The target was a bacterial uroporphyrin-III C-methyltransferase.

Target sequence (residues cited without a prefix): MARIELRRIYAPAGENEGFVVLVDRIWPRGISKERAGVDYWAKSIAPSSELRRWFGHIPDRFPEFESRYEHELDENPDVPGFLDLLGGHDRITLVYAAKDELHNNAVVLSAYLASRV

Starting antibody Fv (heavy chain H:, light chain L:, each numbered sequentially): VH: QVQLVQSGAEVKKPGASVKVSCKASGYISILPLYNWMRQAPGQGLEWMGWIYQFGGLTTYADKFQGRVTFTLDTSISTAYMELSRLRSDDTAVYYCARKDIIVDDKYQVKWGQGTLVTVSS VL: DVVMTQSPLSLPVTLGQPASISCRSSQSPGLKKGYIFFHWYLQKPGQSPQLLIYLLSKRAWGVPDRFSGSGSGTDFTLKISRVEAEDVGVYYCMQAIRSTLTFGQGTKLEIK

Co-folded model of the target and the binder:
Amino acid sequence: MARIELRRIYAPAGENEGFVVLVDRIWPRGISKERAGVDYWAKSIAPSSELRRWFGHIPDRFPEFESRYEHELDENPDVPGFLDLLGGHDRITLVYAAKDELHNNAVVLSAYLASRV
Amino acid sequence: QVQLVQSGAEVKKPGASVKVSCKASGYISILPLYNWMRQAPGQGLEWMGWIYQFGGLTTYADKFQGRVTFTLDTSISTAYMELSRLRSDDTAVYYCARKDIIVDDKYQVKWGQGTLVTVSS
Amino acid sequence: DVVMTQSPLSLPVTLGQPASISCRSSQSPGLKKGYIFFHWYLQKPGQSPQLLIYLLSKRAWGVPDRFSGSGSGTDFTLKISRVEAEDVGVYYCMQAIRSTLTFGQGTKLEIK
């Protein structure tokens, strides 16, 4: 498994970020695809629209959001291909738009990868 | 390379609690998720759960839900496992583990040395 | 709940000969290709466990190529092409499903 880091997409890009993967279902507002520096948009890996709307970035809902998003990932037929894609890179940066850097889908996805792989 | 050093062996009576520490040192830029396992004497490995530094995420195995608590002190790079209402069948070696640095796109999981907890009356 | 059943539980092997360990998962709802979160660990005498194979067939860092993993559905196999003295210990399969990690009961490999 590659080294994985997280970054908010609106924050300045770091040096040597490797393969940059957007893990949101919705493209970040105000950033063109040509200028985003995103190498791959893992749209189908992101939380469902229903789960995202329910969560609404409300911190008290984060424990249930984690459980429900992990369940979506367990049932998601695109996860095997996503892991193969990640395995082709030494360094990966997962990017996300959410303002809350501690309670977001990228945190849950990275925990899923760290715990299961 | 990450190294995990656990607290020393403990002897406890039934009904007490135990708190095992797991201090990480070395290069720890890889996803900071700590798994906890135990191994009763002569028995196999049993997973207890994990804690992830980012977002304060935890998962507890059903068998331990309500009796185990994981915490982190990020200022000293230390994970803790506390098991309450101890029984004699909680006697085991307790392990923490997390991913280590990868060379040539392969990785290893680093385990602590283990902490023997003996529960006896 | 996922149950991981290993066979054999005890495996005496002549030095230099092949060895094979099986693991069967009870399988619960989740990823249809059961390979994705399946791993093998070795616990040598007196040591903490160490990862051998991850994601079904990938060797962890430092693991010799005489170790190989395979499987499909609910049936998985670890093979050692030529057993060496350093391979003695207890082998565990492990699978991650539904946020739960489950170990098999272990297979003790020893030189006869």
């Amino acid at each position: 498994m590659a080294r994985i880091e997280l970054r908010r997409i609106y924050a300045p890009a770091g040096e040597n970020e490797g393969f940059v993967v957007l893990v949101d279902r919705i493209w970040p507002r105000g950033i063109s695809k040509e200028r985003a520096g995103v190498d791959y948009w893992a749209k189908s890996i992101a939380p469902s629209s229903e789960l995202r709307r329910w969560f609404g970035h409300i911190p008290d809902r984060f424990p249930e959001f984690e459980s429900r998003y992990e369940h979506e990932l367990d049932e998601n037929p695109d996860v095997p291909g996503f892991l193969d894609l990640l395995g082709g890179h030494d360094r990966i940066t997962l990017v996300y738009a959410a303002k809350d850097e501690l309670h977001n889908n990228a945190v849950v996805l990275s925990a899923y990868l760290a715990s299961r792989v | 390379q990450v190294q995990l050093v656990q607290s020393g062996a403990e002897v406890k009576k039934p009904g007490a609690s135990v708190k095992v520490s797991c201090k990480a040192s070395g290069y720890i830029s890889i996803l900071p998720l700590y798994n906890w396992m135990r191994q009763a004497p002569g028995q196999g490995l049993e997973w207890m759960g994990w804690i992830y530094q980012f977002g304060g995420l935890t998962t507890y195995a059903d068998k331990f839900q309500g009796r185990v608590t994981f915490t982190l002190d990020t200022s000293i790079s230390t994970a803790y496992m506390e098991l309450s209402r101890l029984r004699s069948d909680d006697t085991a070696v307790y392990y923490c583990a997390r991913k280590d640095i990868i060379v040539d796109d392969k990785y290893q999981v680093k385990w602590g040395q283990g902490t023997l907890v003996t529960v006896s009356s | 709940d996922v149950v991981m059943t290993q066979s054999p539980l005890s495996l005496p092997v002549t030095l230099g000969q092949p060895a094979s360990i099986s693991c069967r998962s009870s399988q619960s709802p989740g990823l249809k290709k059961g390979y994705i979160f399946f791993h093998w660990y070795l616990q040598k005498p007196g040591q903490s466990p160490q990862l051998l194979i991850y994601l079904l067939s990938k060797r962890a860092w430092g693991v010799p190529d005489r170790f190989s993993g395979s499987g499909s559905g609910t049936d998985f196999t670890l093979k050692i092409s030529r057993v060496e003295a350093e391979d003695v210990g207890v082998y565990y399969c492990m699978q991650a499903i539904r946020s739960t990690l489950t170990f098999g009961q272990g297979t003790k490999l020893e030189i006869k």

All structures and outcomes described here were predicted by computation, and none was measured.

## Step 1: CDR-H2 and CDR-L1

With H:Tyr52 to Asp, H:Leu57 to Phe and L:Ile36 to Tyr, the Fv was predicted to bind far worse, and no reliable complex emerged. H:Tyr52 had hydrogen-bonded to Ser110 and covered Val107 and Ala111, a largely nonpolar patch probably ill suited to a carboxylate. The starting design remained the current lead.

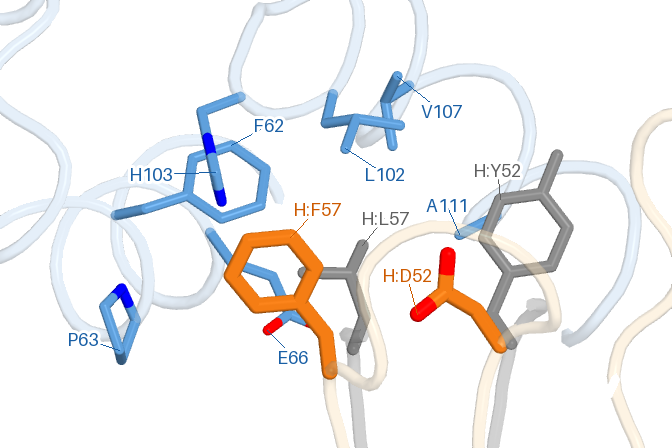
H:Leu57 to Phe and H:Tyr52 to Asp, overlaid on the earlier pose near Phe62 and Val107 (old side chains gray, new orange, target blue). The close-ups each come from a single predicted structure, whose polar contacts are dashed; the description keeps to bonds found in a majority of the models.

## Step 2: CDR-H2 and CDR-L3

The variant carrying H:Leu57 to Lys, L:Arg98 to Lys and L:Ser99 to Gly lost predicted affinity. H:Lys57 formed salt bridges with Glu66 and Glu70 but gave up leucine's contacts with Phe62 and Val108, while L:Ser99's hydrogen bonds to Glu70 and Arg116 disappeared. The ion pairs apparently did not repay these losses.

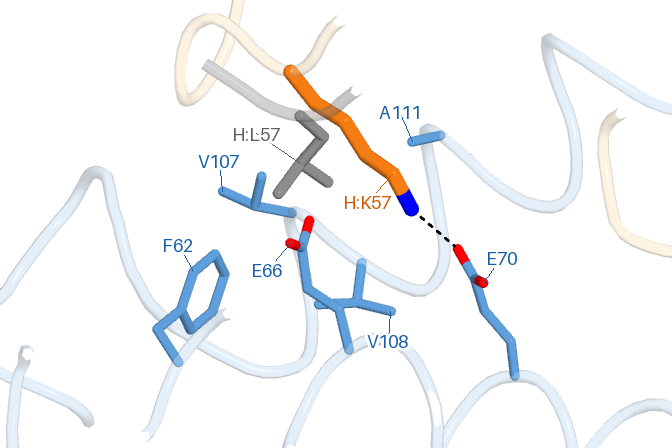
H:Leu57 to Lys beside Phe62, Glu66 and Glu70.

## Step 3: CDR-H3 and CDR-L1

Modeling suggested that, upon H:Ile101 to Leu, H:Val103 to Ile and L:Lys33 to Val, the binder gained affinity. Whereas the lysine had made no lasting contact, L:Val33 lay against Asn76, Val79 and Pro80, and both its backbone and that of L:Gly34 hydrogen-bonded to the Asp74 backbone. A compact nonpolar residue may have let the loop settle closer. This variant became the current lead.

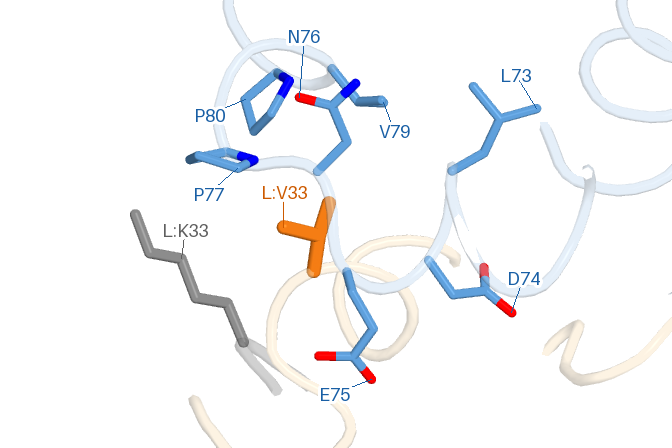
L:Lys33 to Val near Asp74, Val79 and Pro80, with the old binder overlaid on the new pose.

## Step 4: Across the heavy-chain loops

With H:Ile30 to Thr, H:Phe54 to Leu, H:Asp104 to Gly and H:Tyr107 to Lys, binding was expected to strengthen. H:Leu54 still touched Val107, and H:Lys107 still held Val117. H:Ile103 gained a main-chain hydrogen bond with Ala2, perhaps helped by the flexible glycine beside it, and H:Leu57 regained Phe62 and Glu66. All four mutations were carried forward.

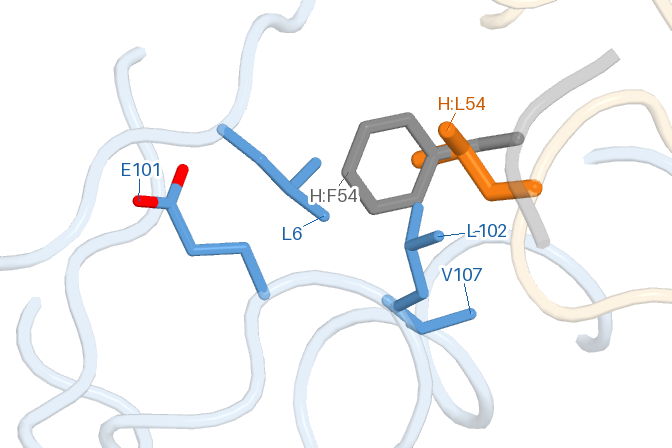
H:Phe54 to Leu near Leu6 and Val107.

## Step 5: Two aromatics and a glycine

The combination of H:Trp50 to Leu, H:Gly55 to Ala and L:Phe37 to Ile was predicted to bind far worse, with no dependable binding mode. L:Phe37 had nestled among Leu83, Tyr112, Arg116 and Val117, and H:Trp50 against Ser115. Smaller aliphatic groups may have underfilled these sites.

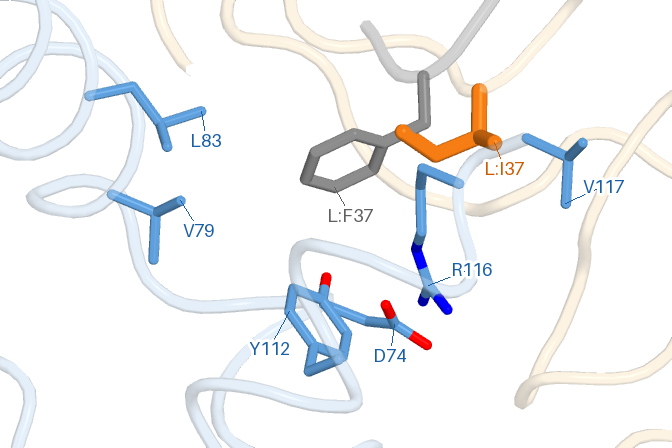
L:Phe37 to Ile beside Leu83, Tyr112 and Val117.

## Step 6: Arginines and threonines

The variant with H:Gly55 to Arg, H:Lys106 to Arg, L:Lys32 to Thr and L:Ser99 to Thr lost much of its predicted affinity and could not be placed with confidence. H:Gly55 had grazed Phe62, Leu102, His103 and Val107, possibly leaving too little room for arginine. L:Ser99's hydrogen bond to Glu70 was also at stake.

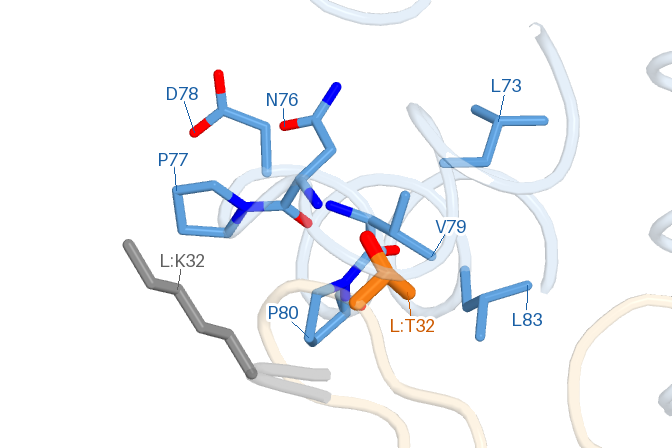
L:Lys32 to Thr, overlaid on the earlier pose near Asn76 and Pro77.

## Step 7: CDR-L1 and CDR-L3

Modeling suggested that, upon L:Gly30 to Tyr, L:Gly34 to Asn and L:Leu101 to Gly, the binder roughly retained its affinity. L:Asn34 added hydrogen bonds to the backbone of Leu73, Asp74 and Asn76, but L:Val33 lost its bond to Asp74 and its packing with Asn76 and Pro80. Gains and losses seemingly canceled, and the current lead stood.

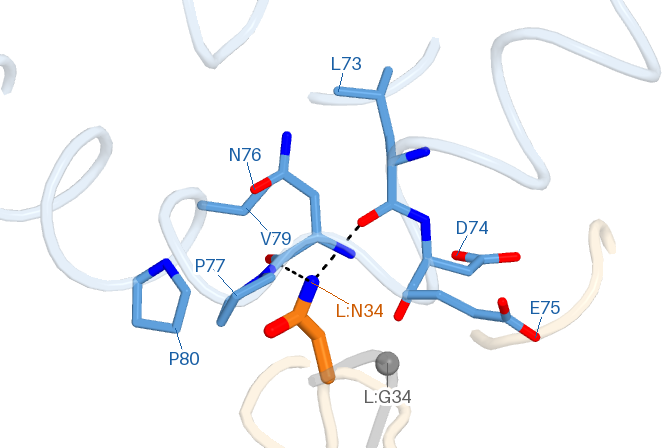
L:Gly34 to Asn beside Leu73, Asp74 and Asn76.

## Step 8: CDR-H1, CDR-H2 and CDR-L1

With H:Leu33 to Asn, H:Gly55 to Met and L:Phe37 to Glu, binding was expected to weaken sharply, and no credible complex formed. H:Leu33 had rested on Ala114 and Ser115, and L:Phe37 in a mostly hydrophobic pocket. Burying polar replacements there would probably have carried a desolvation cost.

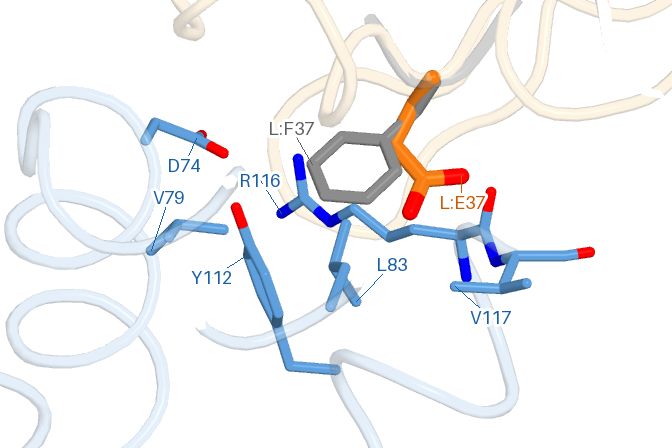
L:Phe37 to Glu, overlaid on the earlier pose near Leu83 and Tyr112.

## Step 9: Three aliphatics and a glycine

The Fv bearing H:Leu54 to Met, H:Gly55 to Gln, L:Ile36 to Val and L:Leu55 to Ile was predicted to bind far worse. H:Met54 reached Leu6 and H:Gln55 reached Leu102, yet H:Leu57 left Phe62 and Glu66, and both light-chain positions withdrew from Leu83. The surrendered packing may have mattered more than the new.

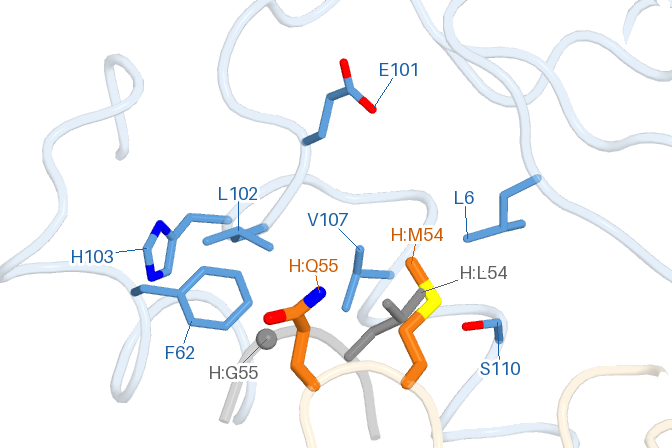
H:Leu54 to Met and H:Gly55 to Gln near Leu6, Leu102 and Val107.

## Step 10: Ring exchanges

The variant with H:Tyr52 to Val, H:Leu57 to His and L:Ile97 to Trp suffered a large loss of predicted affinity, leaving its position uncertain. Valine could not supply tyrosine's hydrogen bond to Ser110, and histidine offered Phe62 a more polar neighbor. As in step 1, the individual effects could not be separated.

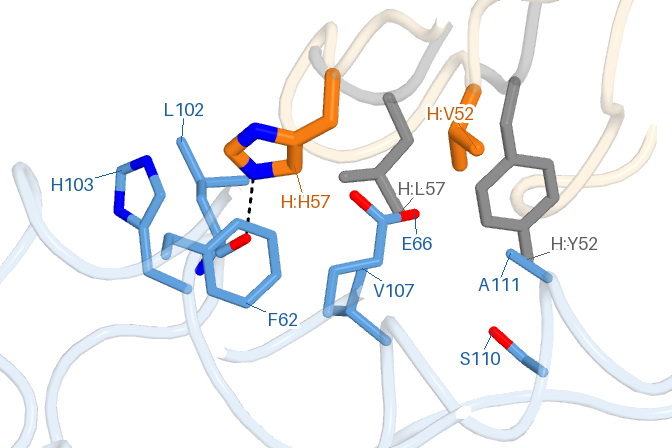
H:Leu57 to His and H:Tyr52 to Val near Phe62 and Ser110.

## Step 11: Larger side chains

Modeling suggested that, upon H:Gly55 to Ala, H:Lys99 to Arg and L:Phe37 to Trp, the binder lost affinity. The local contacts did not explain this: L:Trp37 kept phenylalanine's partners, added Val79 and hydrogen-bonded to Tyr112, while H:Ala55 met Leu102. However, H:Arg99 bonded to the backbone of Arg116 and Val117 instead of Ser115, and H:Ile103 lost its bond with Ala2, suggesting a disturbed CDR-H3.

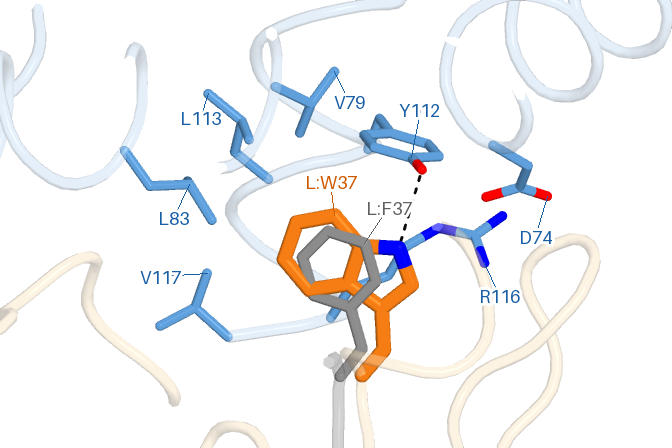
L:Phe37 to Trp among Val79, Leu83 and Tyr112.

## Step 12: Added positive charge

With H:Trp50 to Arg, L:Leu31 to Arg and L:Val33 to Leu, binding was expected to weaken. H:Arg50 traded packing against Ser115 for salt bridges with Glu66 and Glu70, and L:Arg31 paired with Glu75. Meanwhile L:Leu33 and L:Gly34 lacked the main-chain bonds to Asp74, a fit that complementary charge apparently could not replace.

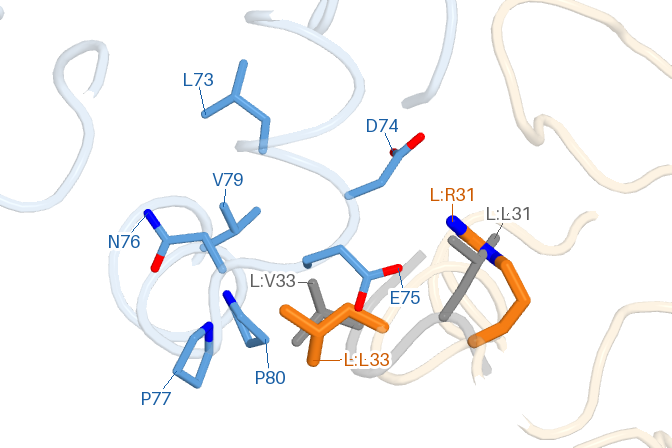
L:Val33 to Leu and L:Leu31 to Arg near Asp74 and Glu75.

## Step 13: Hydroxyl exchanges

The combination of H:Pro32 to Ser, H:Thr58 to Ile and H:Ile102 to Thr was predicted to bind better and became the current lead. H:Thr102 touched Ala2 where isoleucine had touched Met1, which H:Lys107 now contacted. The other two positions had no persistent target contact before or after, so the contacts explained little of the gain.

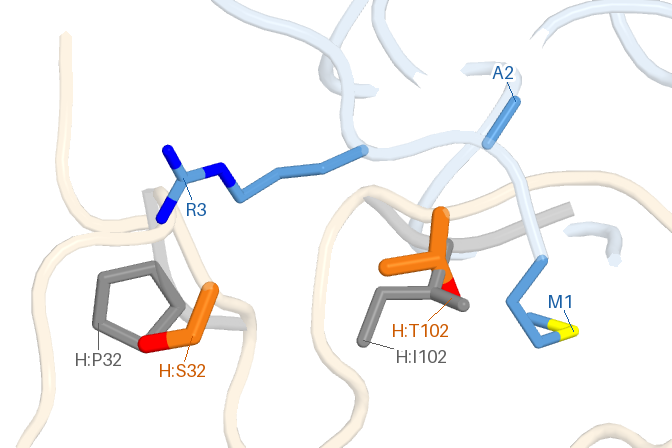
H:Ile102 to Thr and H:Pro32 to Ser, shown with Met1, Ala2 and Arg3.

## Step 14: Bulk and polarity

The variant with H:Leu31 to Arg, H:Gly55 to Trp, H:Leu57 to Phe and L:Val33 to Asn lost predicted affinity heavily and yielded no trustworthy complex. The new rings may have crowded the surface around Phe62, while asparagine replaced the nonpolar group that had lain against Pro80.

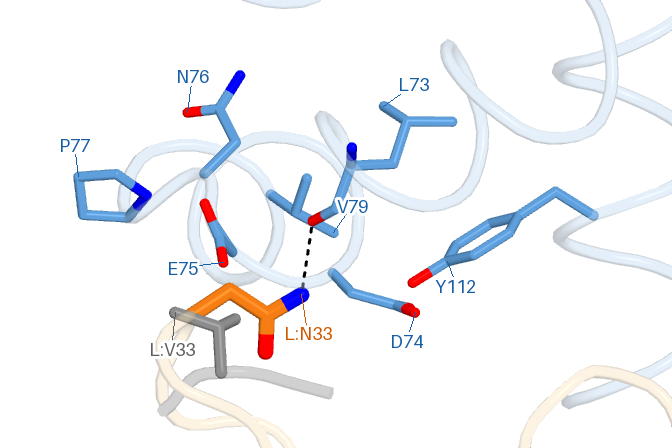
L:Val33 to Asn near Asp74, Asn76 and Val79.

## Step 15: CDR-H1, CDR-H3 and CDR-L1

Modeling suggested that, upon H:Thr30 to Glu, H:Lys107 to Pro and L:Val33 to Thr, affinity fell. H:Pro107 abandoned Met1 and Val117, and L:Thr33, although shaped like valine, kept only Pro80. H:Leu101 also lost its main-chain bond with Ile4, possibly because proline reshaped CDR-H3.

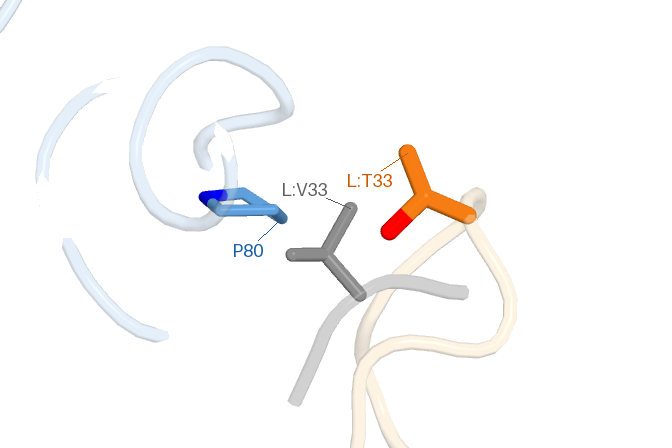
L:Val33 to Thr beside Pro80, with the old binder overlaid on the new pose.

## Step 16: The interface rim

With H:Thr30 to Pro, L:Ile97 to Val and L:Arg98 to Lys, binding was expected to weaken. All three positions only brushed the target before and after, so the cost was probably indirect. Hydrogen bonds from H:Ser29 to Arg3 and from H:Lys99 to Ala114 disappeared, as did H:Lys107's contact with Met1.

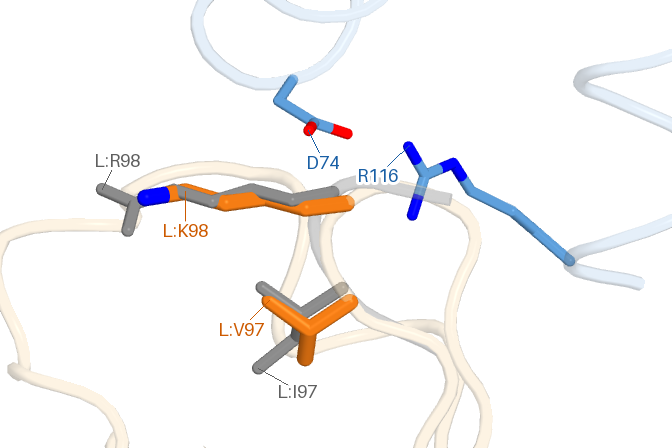
L:Arg98 to Lys and L:Ile97 to Val near Asp74 and Arg116.

## What the predictions favored

The best design combined the mutations of steps 3, 4 and 13 and was predicted to bind far better than the start, through a confidently modeled interface.

Final sequence: VH: QVQLVQSGAEVKKPGASVKVSCKASGYISTLSLYNWMRQAPGQGLEWMGWIYQLGGLITYADKFQGRVTFTLDTSISTAYMELSRLRSDDTAVYYCARKDLTIGDKKQVKWGQGTLVTVSS VL: DVVMTQSPLSLPVTLGQPASISCRSSQSPGLKVGYIFFHWYLQKPGQSPQLLIYLLSKRAWGVPDRFSGSGSGTDFTLKISRVEAEDVGVYYCMQAIRSTLTFGQGTKLEIK

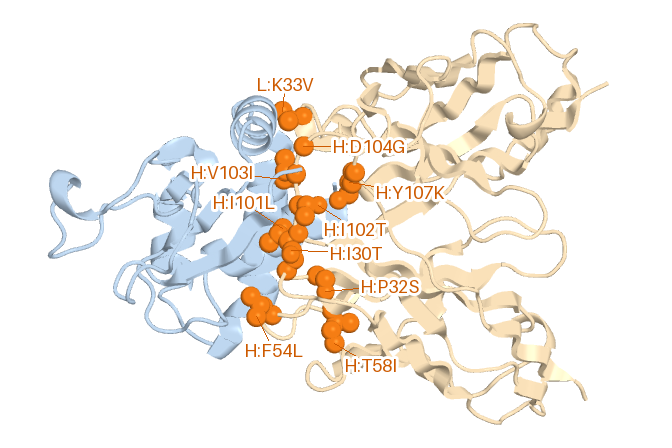
The final complex, with the target pale blue, the binder pale orange and side chains differing from the start as orange spheres.

The predictions favored nonpolar packing combined with hydrogen bonds to the target's backbone. Compact L:Val33 and its neighbor L:Gly34 paired with the Asp74 main chain. Aliphatic H:Leu101 and H:Ile103 paired likewise with Ile4 and Ala2, while H:Lys99 and H:Lys107 held the C-terminal end. Aromatic residues suited L:Phe37 against Leu83 and Tyr112, H:Tyr52 against Ser110, and H:Trp50 against Ser115. Leucine served at H:Leu33, H:Leu54, H:Leu57 and L:Leu55.

The predictions disfavored variants that added any side chain at H:Gly55, replaced those aromatics, enlarged L:Val33 or made it polar, introduced loop prolines, or exchanged packing for salt bridges. Because mutations always came in groups, each single-position preference remained an inference.